# Designing a minibinder against TsaE, round by round

The target is the tRNA threonylcarbamoyladenosine biosynthesis protein TsaE from the Parcubacteria group.

Target sequence: MTHISKSVKETSAIAADICSTLKAGKTATVLALYGDLGSGKTTFVQELAKHLGITDVVQSPTFVIEKIYRISHNNFSNFIHIDAYRIEQEIELVNLGWKELVADPNNLIAIEWADRVEGLLPKDALRIRFKFIDKTTREIRV

Starting binder sequence: DEEEEEEEEEERLSARVARIIAALLALMRNGGDVDEIVDEINAALDEQGLDIVLEPSYAKNKDGGYSRVVHIYKKRKSEEEEEEEEQ

Predicted structure:
Amino acid sequence: MTHISKSVKETSAIAADICSTLKAGKTATVLALYGDLGSGKTTFVQELAKHLGITDVVQSPTFVIEKIYRISHNNFSNFIHIDAYRIEQEIELVNLGWKELVADPNNLIAIEWADRVEGLLPKDALRIRFKFIDKTTREIRV
Amino acid sequence: DEEEEEEEEEERLSARVARIIAALLALMRNGGDVDEIVDEINAALDEQGLDIVLEPSYAKNKDGGYSRVVHIYKKRKSEEEEEEEEQ
């Protein structure tokens, strides 16, 4: 599925649609986000977080690689936002307990810059690709 | 062999961190206090020589309450990002 978003509001609607369809399985649900700087990945995660019940996303330092939030949505109890931009080796994510995170069906995980940790992604990860089109327009492929 | 011992020690420390993070998630799920376990995780990460730090905080909910959030960040990248921002 390919969506064209011309505003934050349209990106929010796409995030809401995805959020409403996510169901806890036997292991964590992983959203793998791909795209360059400015392609809309972070905006998508922010809007997804709002639909998960988090309305004031505390500004994180530019050096944050992971945020763990408590949520209550469709049997998920944790939302984990990972930004792999600064990860140089996959072992760094493993050292943060990636195997335990992925094994836990209570976890909804969104990973920005997922290509940096491709070898760690579960096969059933939902892969979402973002492309910059212009100032207000992004392509979001699900 | 010395390389094998180092690899086994790193795996053992990583497994310890993973178990403590799993406990953190359980505490967060049940609304428990995470400060002590965050301190324990940070100590384990420091033992591994990793430049990663956990910091508990709060985020606002739609209903006006607060949820715990745990930030995980990498110290060495902060120095590089500051240099880039100064340019």

Every structure and binding outcome here is computed, and none is measured in an experiment.

## Round 1: L50->T and I52->L

Is the binder with L50->T and I52->L predicted to bind more strongly? No, about as well as the starting design, our reference. The mutations put a polar side chain in a loop and reshape a hydrophobic one in the first strand. Neither version settles reliably on the target, so there are no contacts to compare.

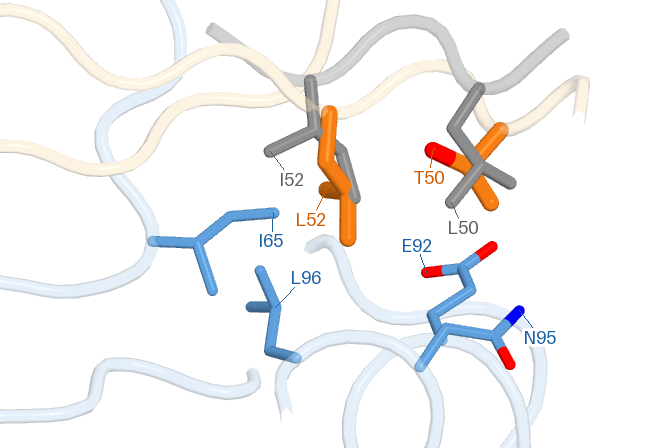
Binder mutations L50->T and I52->L with target I65, E92, N95 and L96, showing old side chains in gray, new ones in orange and target residues in blue. Each close-up shows one of several predicted models, with close polar atoms joined by dashes; the discussion ignores those that don't recur across predictions.

## Round 2: E85->R

Can I order E85->R without worrying about losing binding? Yes, predicted binding holds steady, though there is little to lose. Reversing this charge in the binder's third helix leaves its placement uncertain, and the reference stays.

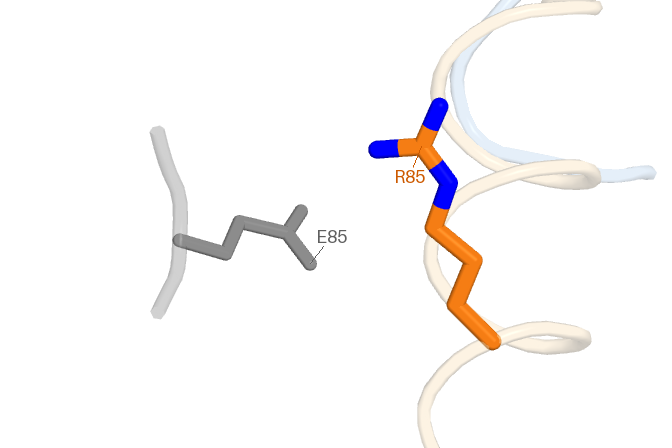
E85->R, with the old binder laid onto the new pose and no target residue close enough to draw.

## Round 3: E81->V

True or false: compared with the reference, E81->V changes predicted binding very little. True. A hydrophobic side chain replaces an acidic one in the same helix, but no dependable complex emerges.

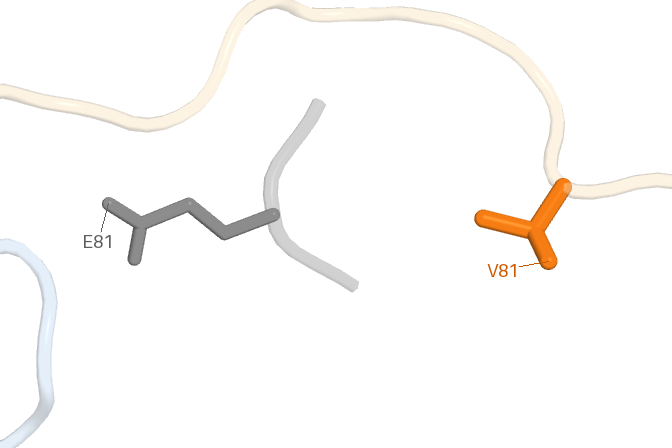
E81->V, with the old binder overlaid on the new pose and no target residue in range.

## Round 4: E82->Q

Is the E82->Q variant expected to be a stronger binder? No, it is about level. Glutamine removes a charge from the third helix while keeping nearly the same shape, and the binding mode remains unresolved.

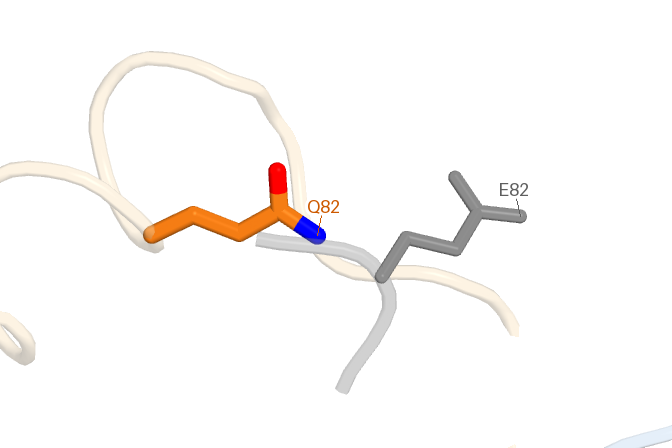
E82->Q, with the old binder superimposed on the new pose and no target residue near enough to show.

## Round 5: Y58->F and E81->R

Can I make Y58->F and E81->R without giving up binding? Yes, modelled binding stays much the same. The first strand loses a hydroxyl and the third helix has a charge reversed. With no trustworthy interface, this says little about what either position needs.

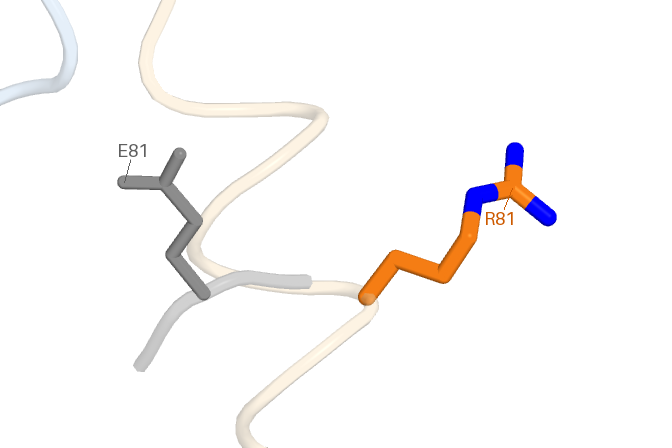
E81->R, with the old binder laid onto the new pose and no target residue nearby to draw.

## Round 6: K60->F and E82->Q

True or false: K60->F with E82->Q makes little difference to predicted binding. True. Putting an aromatic ring on the first strand and a neutral amide on the third helix still gives no convincing placement. The starting design remains the reference.

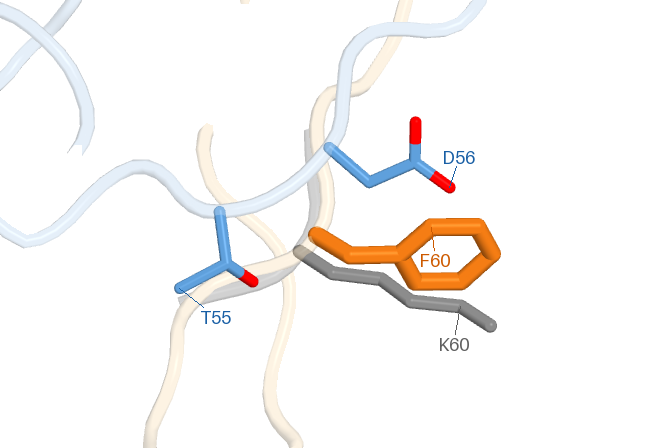
Binder mutation K60->F with target T55 and D56.

## Round 7: A18->G and I72->T

Is the variant with A18->G and I72->T predicted to be a stronger binder? Yes, stronger, and it becomes the reference with both mutations.

A well-defined complex now appears. T72, on the binder's second strand, pairs backbones with target I65 and E66, makes a further hydrogen bond to E66, and rests against E66 and L96. Threonine suits strands as isoleucine does, but adds a hydroxyl for polar neighbours. Binder G18, in the first helix, just grazes target G97 and E100, where losing a methyl might make room. Since the mutations arrive together, neither can claim the gain alone.

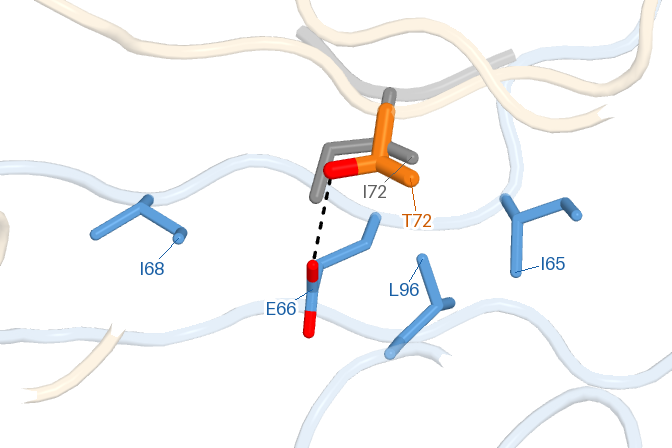
Binder mutation I72->T with target I65, E66, I68 and L96.

## Round 8: L50->F and K60->T

Can I order L50->F with K60->T without fear of weaker binding? Yes, binding is expected to hold steady, and the reference is unchanged. Phenylalanine in the binder's loop leans on target N95 just as leucine does. At binder position 60, threonine keeps lysine's backbone hydrogen bonds to target T55 and D56 and its contact with D56. Both swaps preserve existing interactions without adding any.

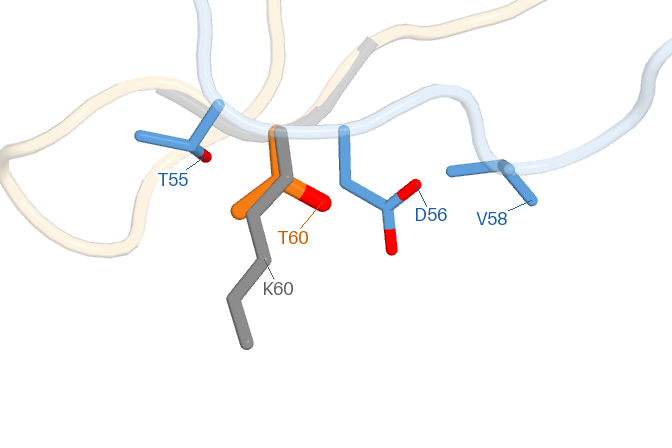
Binder mutation K60->T with target T55, D56 and V58.

## Round 9: K60->T

True or false: K60->T alone barely alters predicted binding. True, so it is not adopted here. The backbone bonds to target T55 and D56 survive, the packing against D56 drops out, and binder H71 picks up a contact with target P61. Position 60 seems to work mainly through its backbone, with little need for lysine's charge.

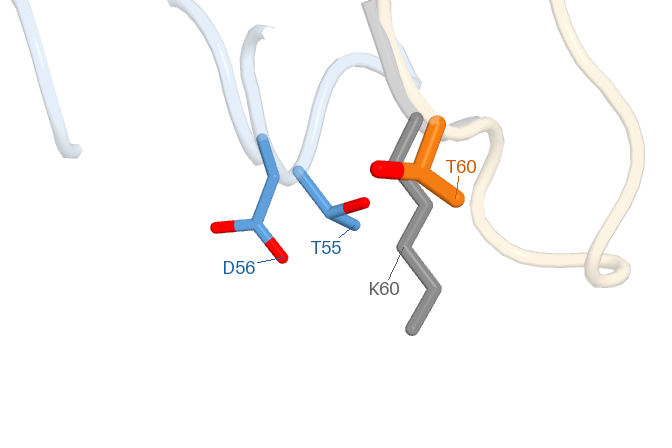
K60->T on the binder, beside target T55 and D56.

## Round 10: H71->I

Does H71->I give a stronger binder in the prediction? No, a weaker one, and it is dropped. In the reference, H71 on the binder's second strand lies against target S60 and K67. With isoleucine, the complex is no longer reliably defined. A flat ring that can hydrogen bond probably fits these polar surroundings better than a branched hydrocarbon.

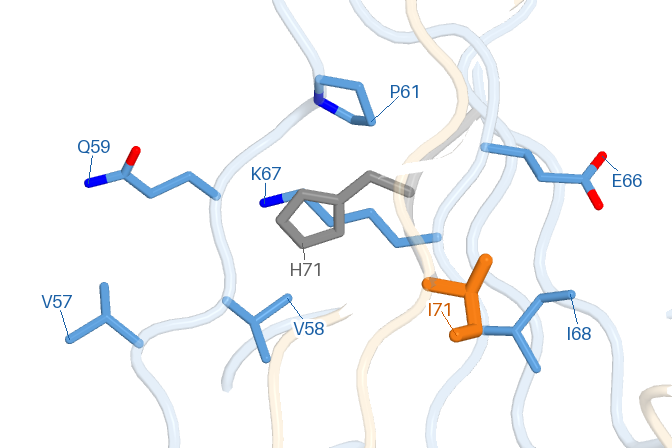
Binder mutation H71->I with target residues including Q59, P61, E66 and K67.

## Round 11: V69->E and V70->L

Can I order V69->E with V70->L and expect to keep binding? No, predicted binding falls sharply. In the reference's second strand, V69 nestles against target Y69 and V70 pairs backbones with target I68. The variant has no dependable placement. A charge at a hydrophobic contact could be costly, as could losing two strand-favoring valines, but this round cannot separate the mutations.

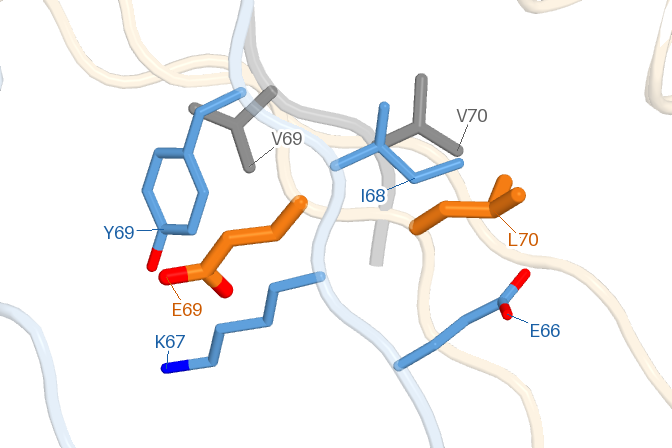
Binder mutations V69->E and V70->L with target E66, K67, I68 and Y69.

## Round 12: K60->T and G64->F

True or false: K60->T with G64->F leaves predicted binding nearly unchanged. False; it improves greatly, and both mutations enter the reference.

Binder G64, on the second strand, has no lasting contact with the target, whereas F64 lays its ring against target R70, I71 and S72. Binder R29 also gains a hydrogen bond to target N78, and binder N61 one to the backbone of target R70. T60 keeps lysine's contacts. Because K60->T alone is neutral in round 9, the gain points to G64->F, probably because the ring covers surface that glycine cannot reach.

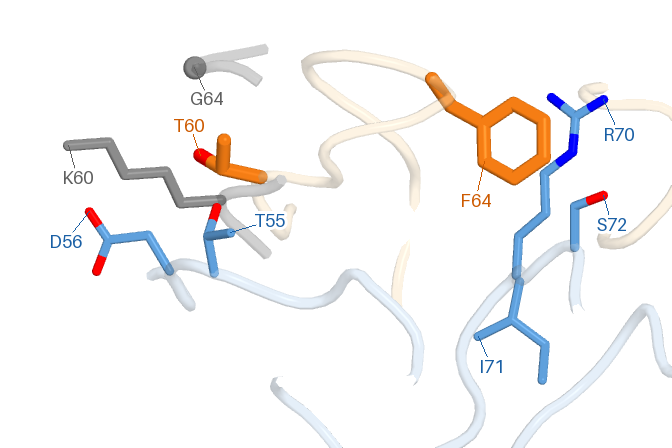
Binder mutations K60->T and G64->F with target T55, D56, R70, I71 and S72.

## Round 13: L45->D and V70->W

Is the variant with L45->D and V70->W modelled as a stronger binder? No, it is far weaker. L45, in the binder's second helix, brushes target N95, a contact aspartate does not keep. Binder W70 retains the backbone pairing with target I68.

Elsewhere, binder R29 loses its hydrogen bond to target N78 and its salt bridge with D104, and binder L50 leaves target N95. New contacts, such as binder Y73 against target F63, do not compensate. The added charge or bulk may shift how the binder sits.

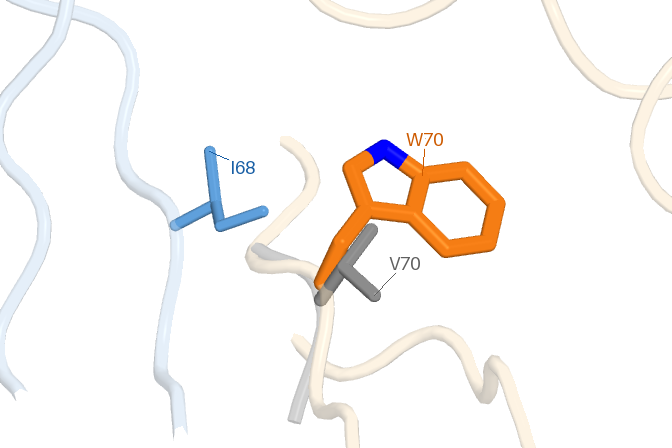
Binder mutation V70->W with target I68.

## Round 14: M28->W and L45->H

Can I introduce M28->W and L45->H without sacrificing binding? No, computed binding drops steeply. Locally things look promising: in the binder's first helix, W28 keeps methionine's contacts with target I68 and Y69 and adds R70, while binder H45 hydrogen bonds to the backbone of target N95. However, binder R29 loses its hydrogen bonds to target R70 and N78. The bulky tryptophan may displace its neighbour, although H45 could also be responsible.

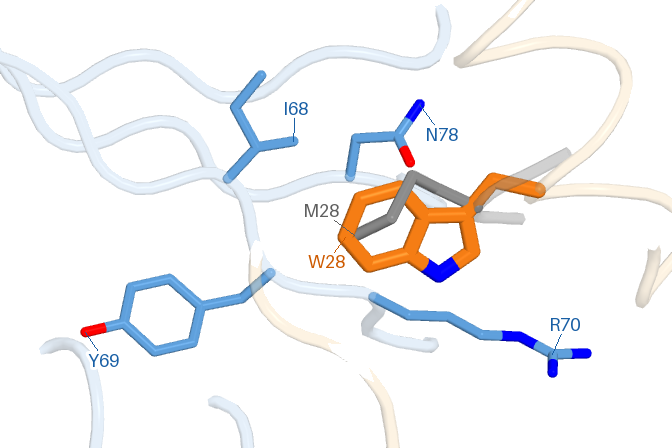
Binder mutation M28->W with target I68, Y69, R70 and N78.

## Round 15: I52->Y

True or false: I52->Y has very little effect on predicted binding. False; binding improves, and this variant becomes the reference.

On the binder's first strand, I52 touches target L96. Tyrosine keeps that contact, reaches target I65 and hydrogen bonds to target E92. Its ring suits the hydrophobic pair and its hydroxyl the acid beside them, which plausibly outweighs the loss of binder K74's hydrogen bond to the backbone of target R86.

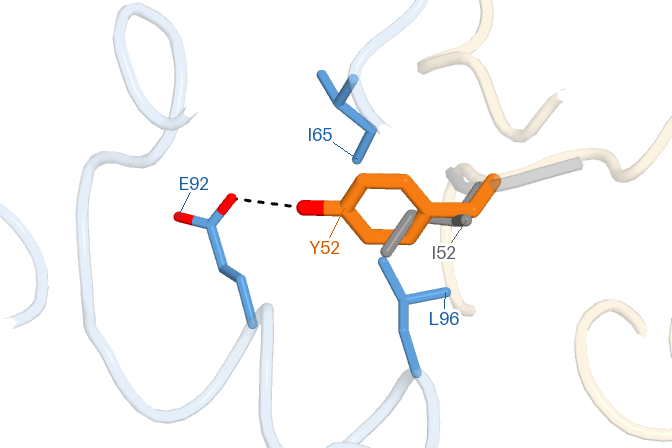
Binder mutation I52->Y with target I65, E92 and L96.

## Round 16: Q48->M and E85->A

Do Q48->M and E85->A make a stronger predicted binder? No, a much weaker one. M48, in the binder's second helix, gains a contact with target N95 that glutamine lacks, while binder position 85 stays out of contact. Farther away, binder N61 meets target G53, but binder M28 loses target Y69, binder Y58 loses its backbone pairing with target V58, and binder T60 no longer packs against target D56. The contacts do not reveal how either mutation causes this loosening.

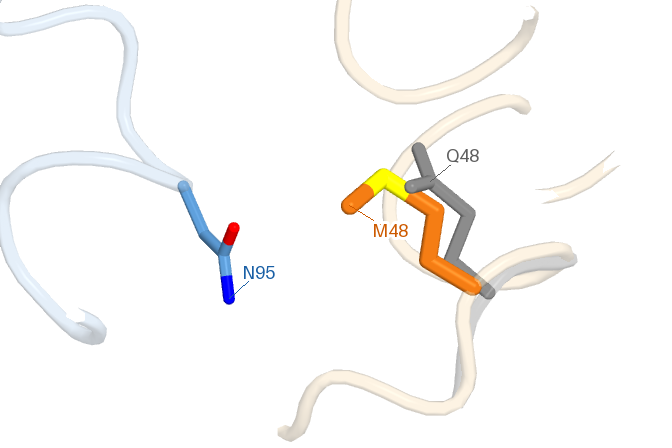
Binder mutation Q48->M with target N95.

## Round 17: A22->T and Q48->M

Can I order A22->T with Q48->M without putting binding at risk? No, a large loss is predicted, and the binder's placement becomes uncertain. In the reference, A22 in the first helix lightly touches target E100, and binder Q48 makes no steady contact. Threonine is larger and less suited to helices, so it may crowd this spot. Q48->M is suspect too, having featured in two large losses, but it is never tested alone.

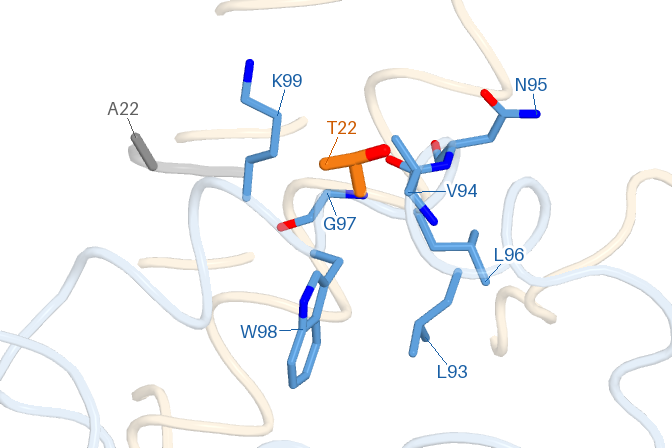
A22->T, with the variant laid onto the earlier design's pose, near target residues including N95, L96, G97 and W98.

## Round 18: A59->E and F64->Y

True or false: A59->E with F64->Y hardly changes predicted binding. False; it deteriorates badly, leaving no reliable complex. In the reference, A59 on the first strand tucks against target V57 and Y69, an awkward place for a longer, charged side chain. F64->Y adds a hydroxyl to the ring that covers target R70, I71 and S72. Burying the glutamate seems the likelier problem, but the two effects are not separated.

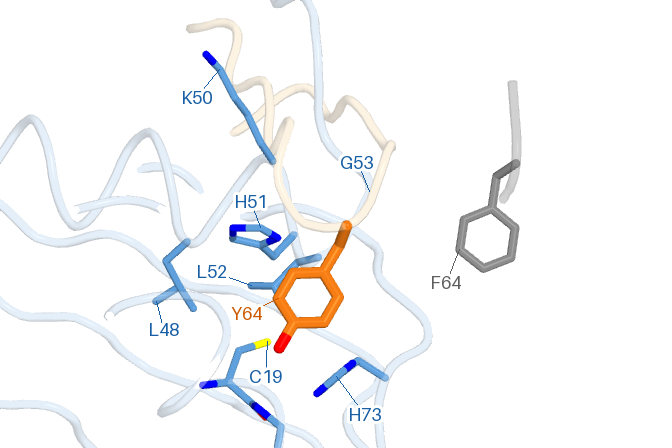
F64->Y, with the variant laid onto the earlier design's pose, near target residues including K50, H51, L52 and G53.

## Round 19: N61->I

Is N61->I expected to strengthen binding? No, it weakens it greatly, and the reference stands. N61, on the binder's first strand, hydrogen bonds to the backbone of target R70. Isoleucine's side chain cannot do this, and the variant has no convincing placement. As the only mutation, it suggests that this polar link is an important anchor.

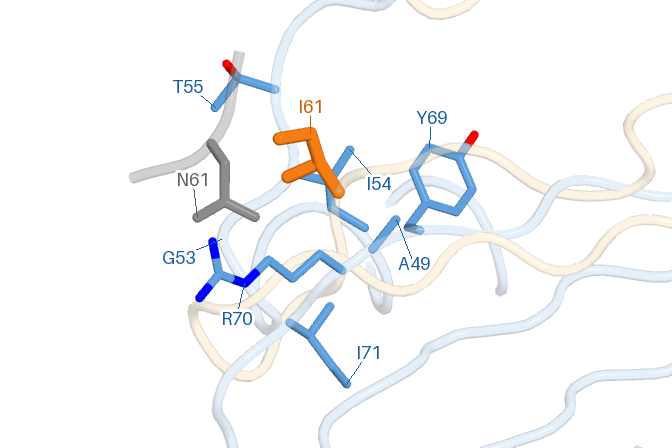
N61->I, with the variant laid onto the earlier design's pose, near target residues including G53, I54, Y69 and R70.

## What this target wants from a binder

The best design is the reference from round 15, carrying A18->G, I52->Y, K60->T, G64->F and I72->T. It is predicted to bind far better than the start, through a confidently modelled interface.

Final binder sequence: DEEEEEEEEEERLSARVGRIIAALLALMRNGGDVDEIVDEINAALDEQGLDYVLEPSYATNKDFGYSRVVHTYKKRKSEEEEEEEEQ

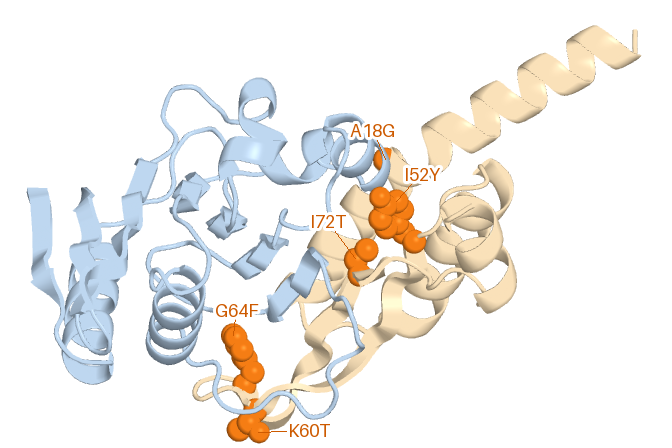
The final complex, with the target in pale blue, the binder in pale orange and side chains that differ from the start as orange spheres.

The predictions favor a binder that pairs backbones along two stretches of the target. Binder V70 and T72 meet the target strand at I65, E66 and I68, while binder Y58, T60 and K62 follow the target loop from G53 to V58. Position 60 accepts either lysine or threonine.

Around this frame, they favor aromatic rings at two binder positions: phenylalanine at 64 against target R70, I71 and S72, and tyrosine at 52 against target I65, L96 and E92. They also favor keeping polar side chains at binder N61 and H71, where isoleucine weakens predicted binding. Binder T72 bonds to target E66, though its benefit is seen only together with G18.

With less certainty, since the evidence comes from paired mutations, the predictions favor keeping binder M28, A59 and V69 as uncharged contacts around target Y69, and preserving binder R29's links to target R70 and D104. They argue against charge at binder 59 and 69, extra bulk at 22, 28 and 70, and the substitutions tried at 45 and 48. A new local contact is a poor trade when established ones elsewhere come apart.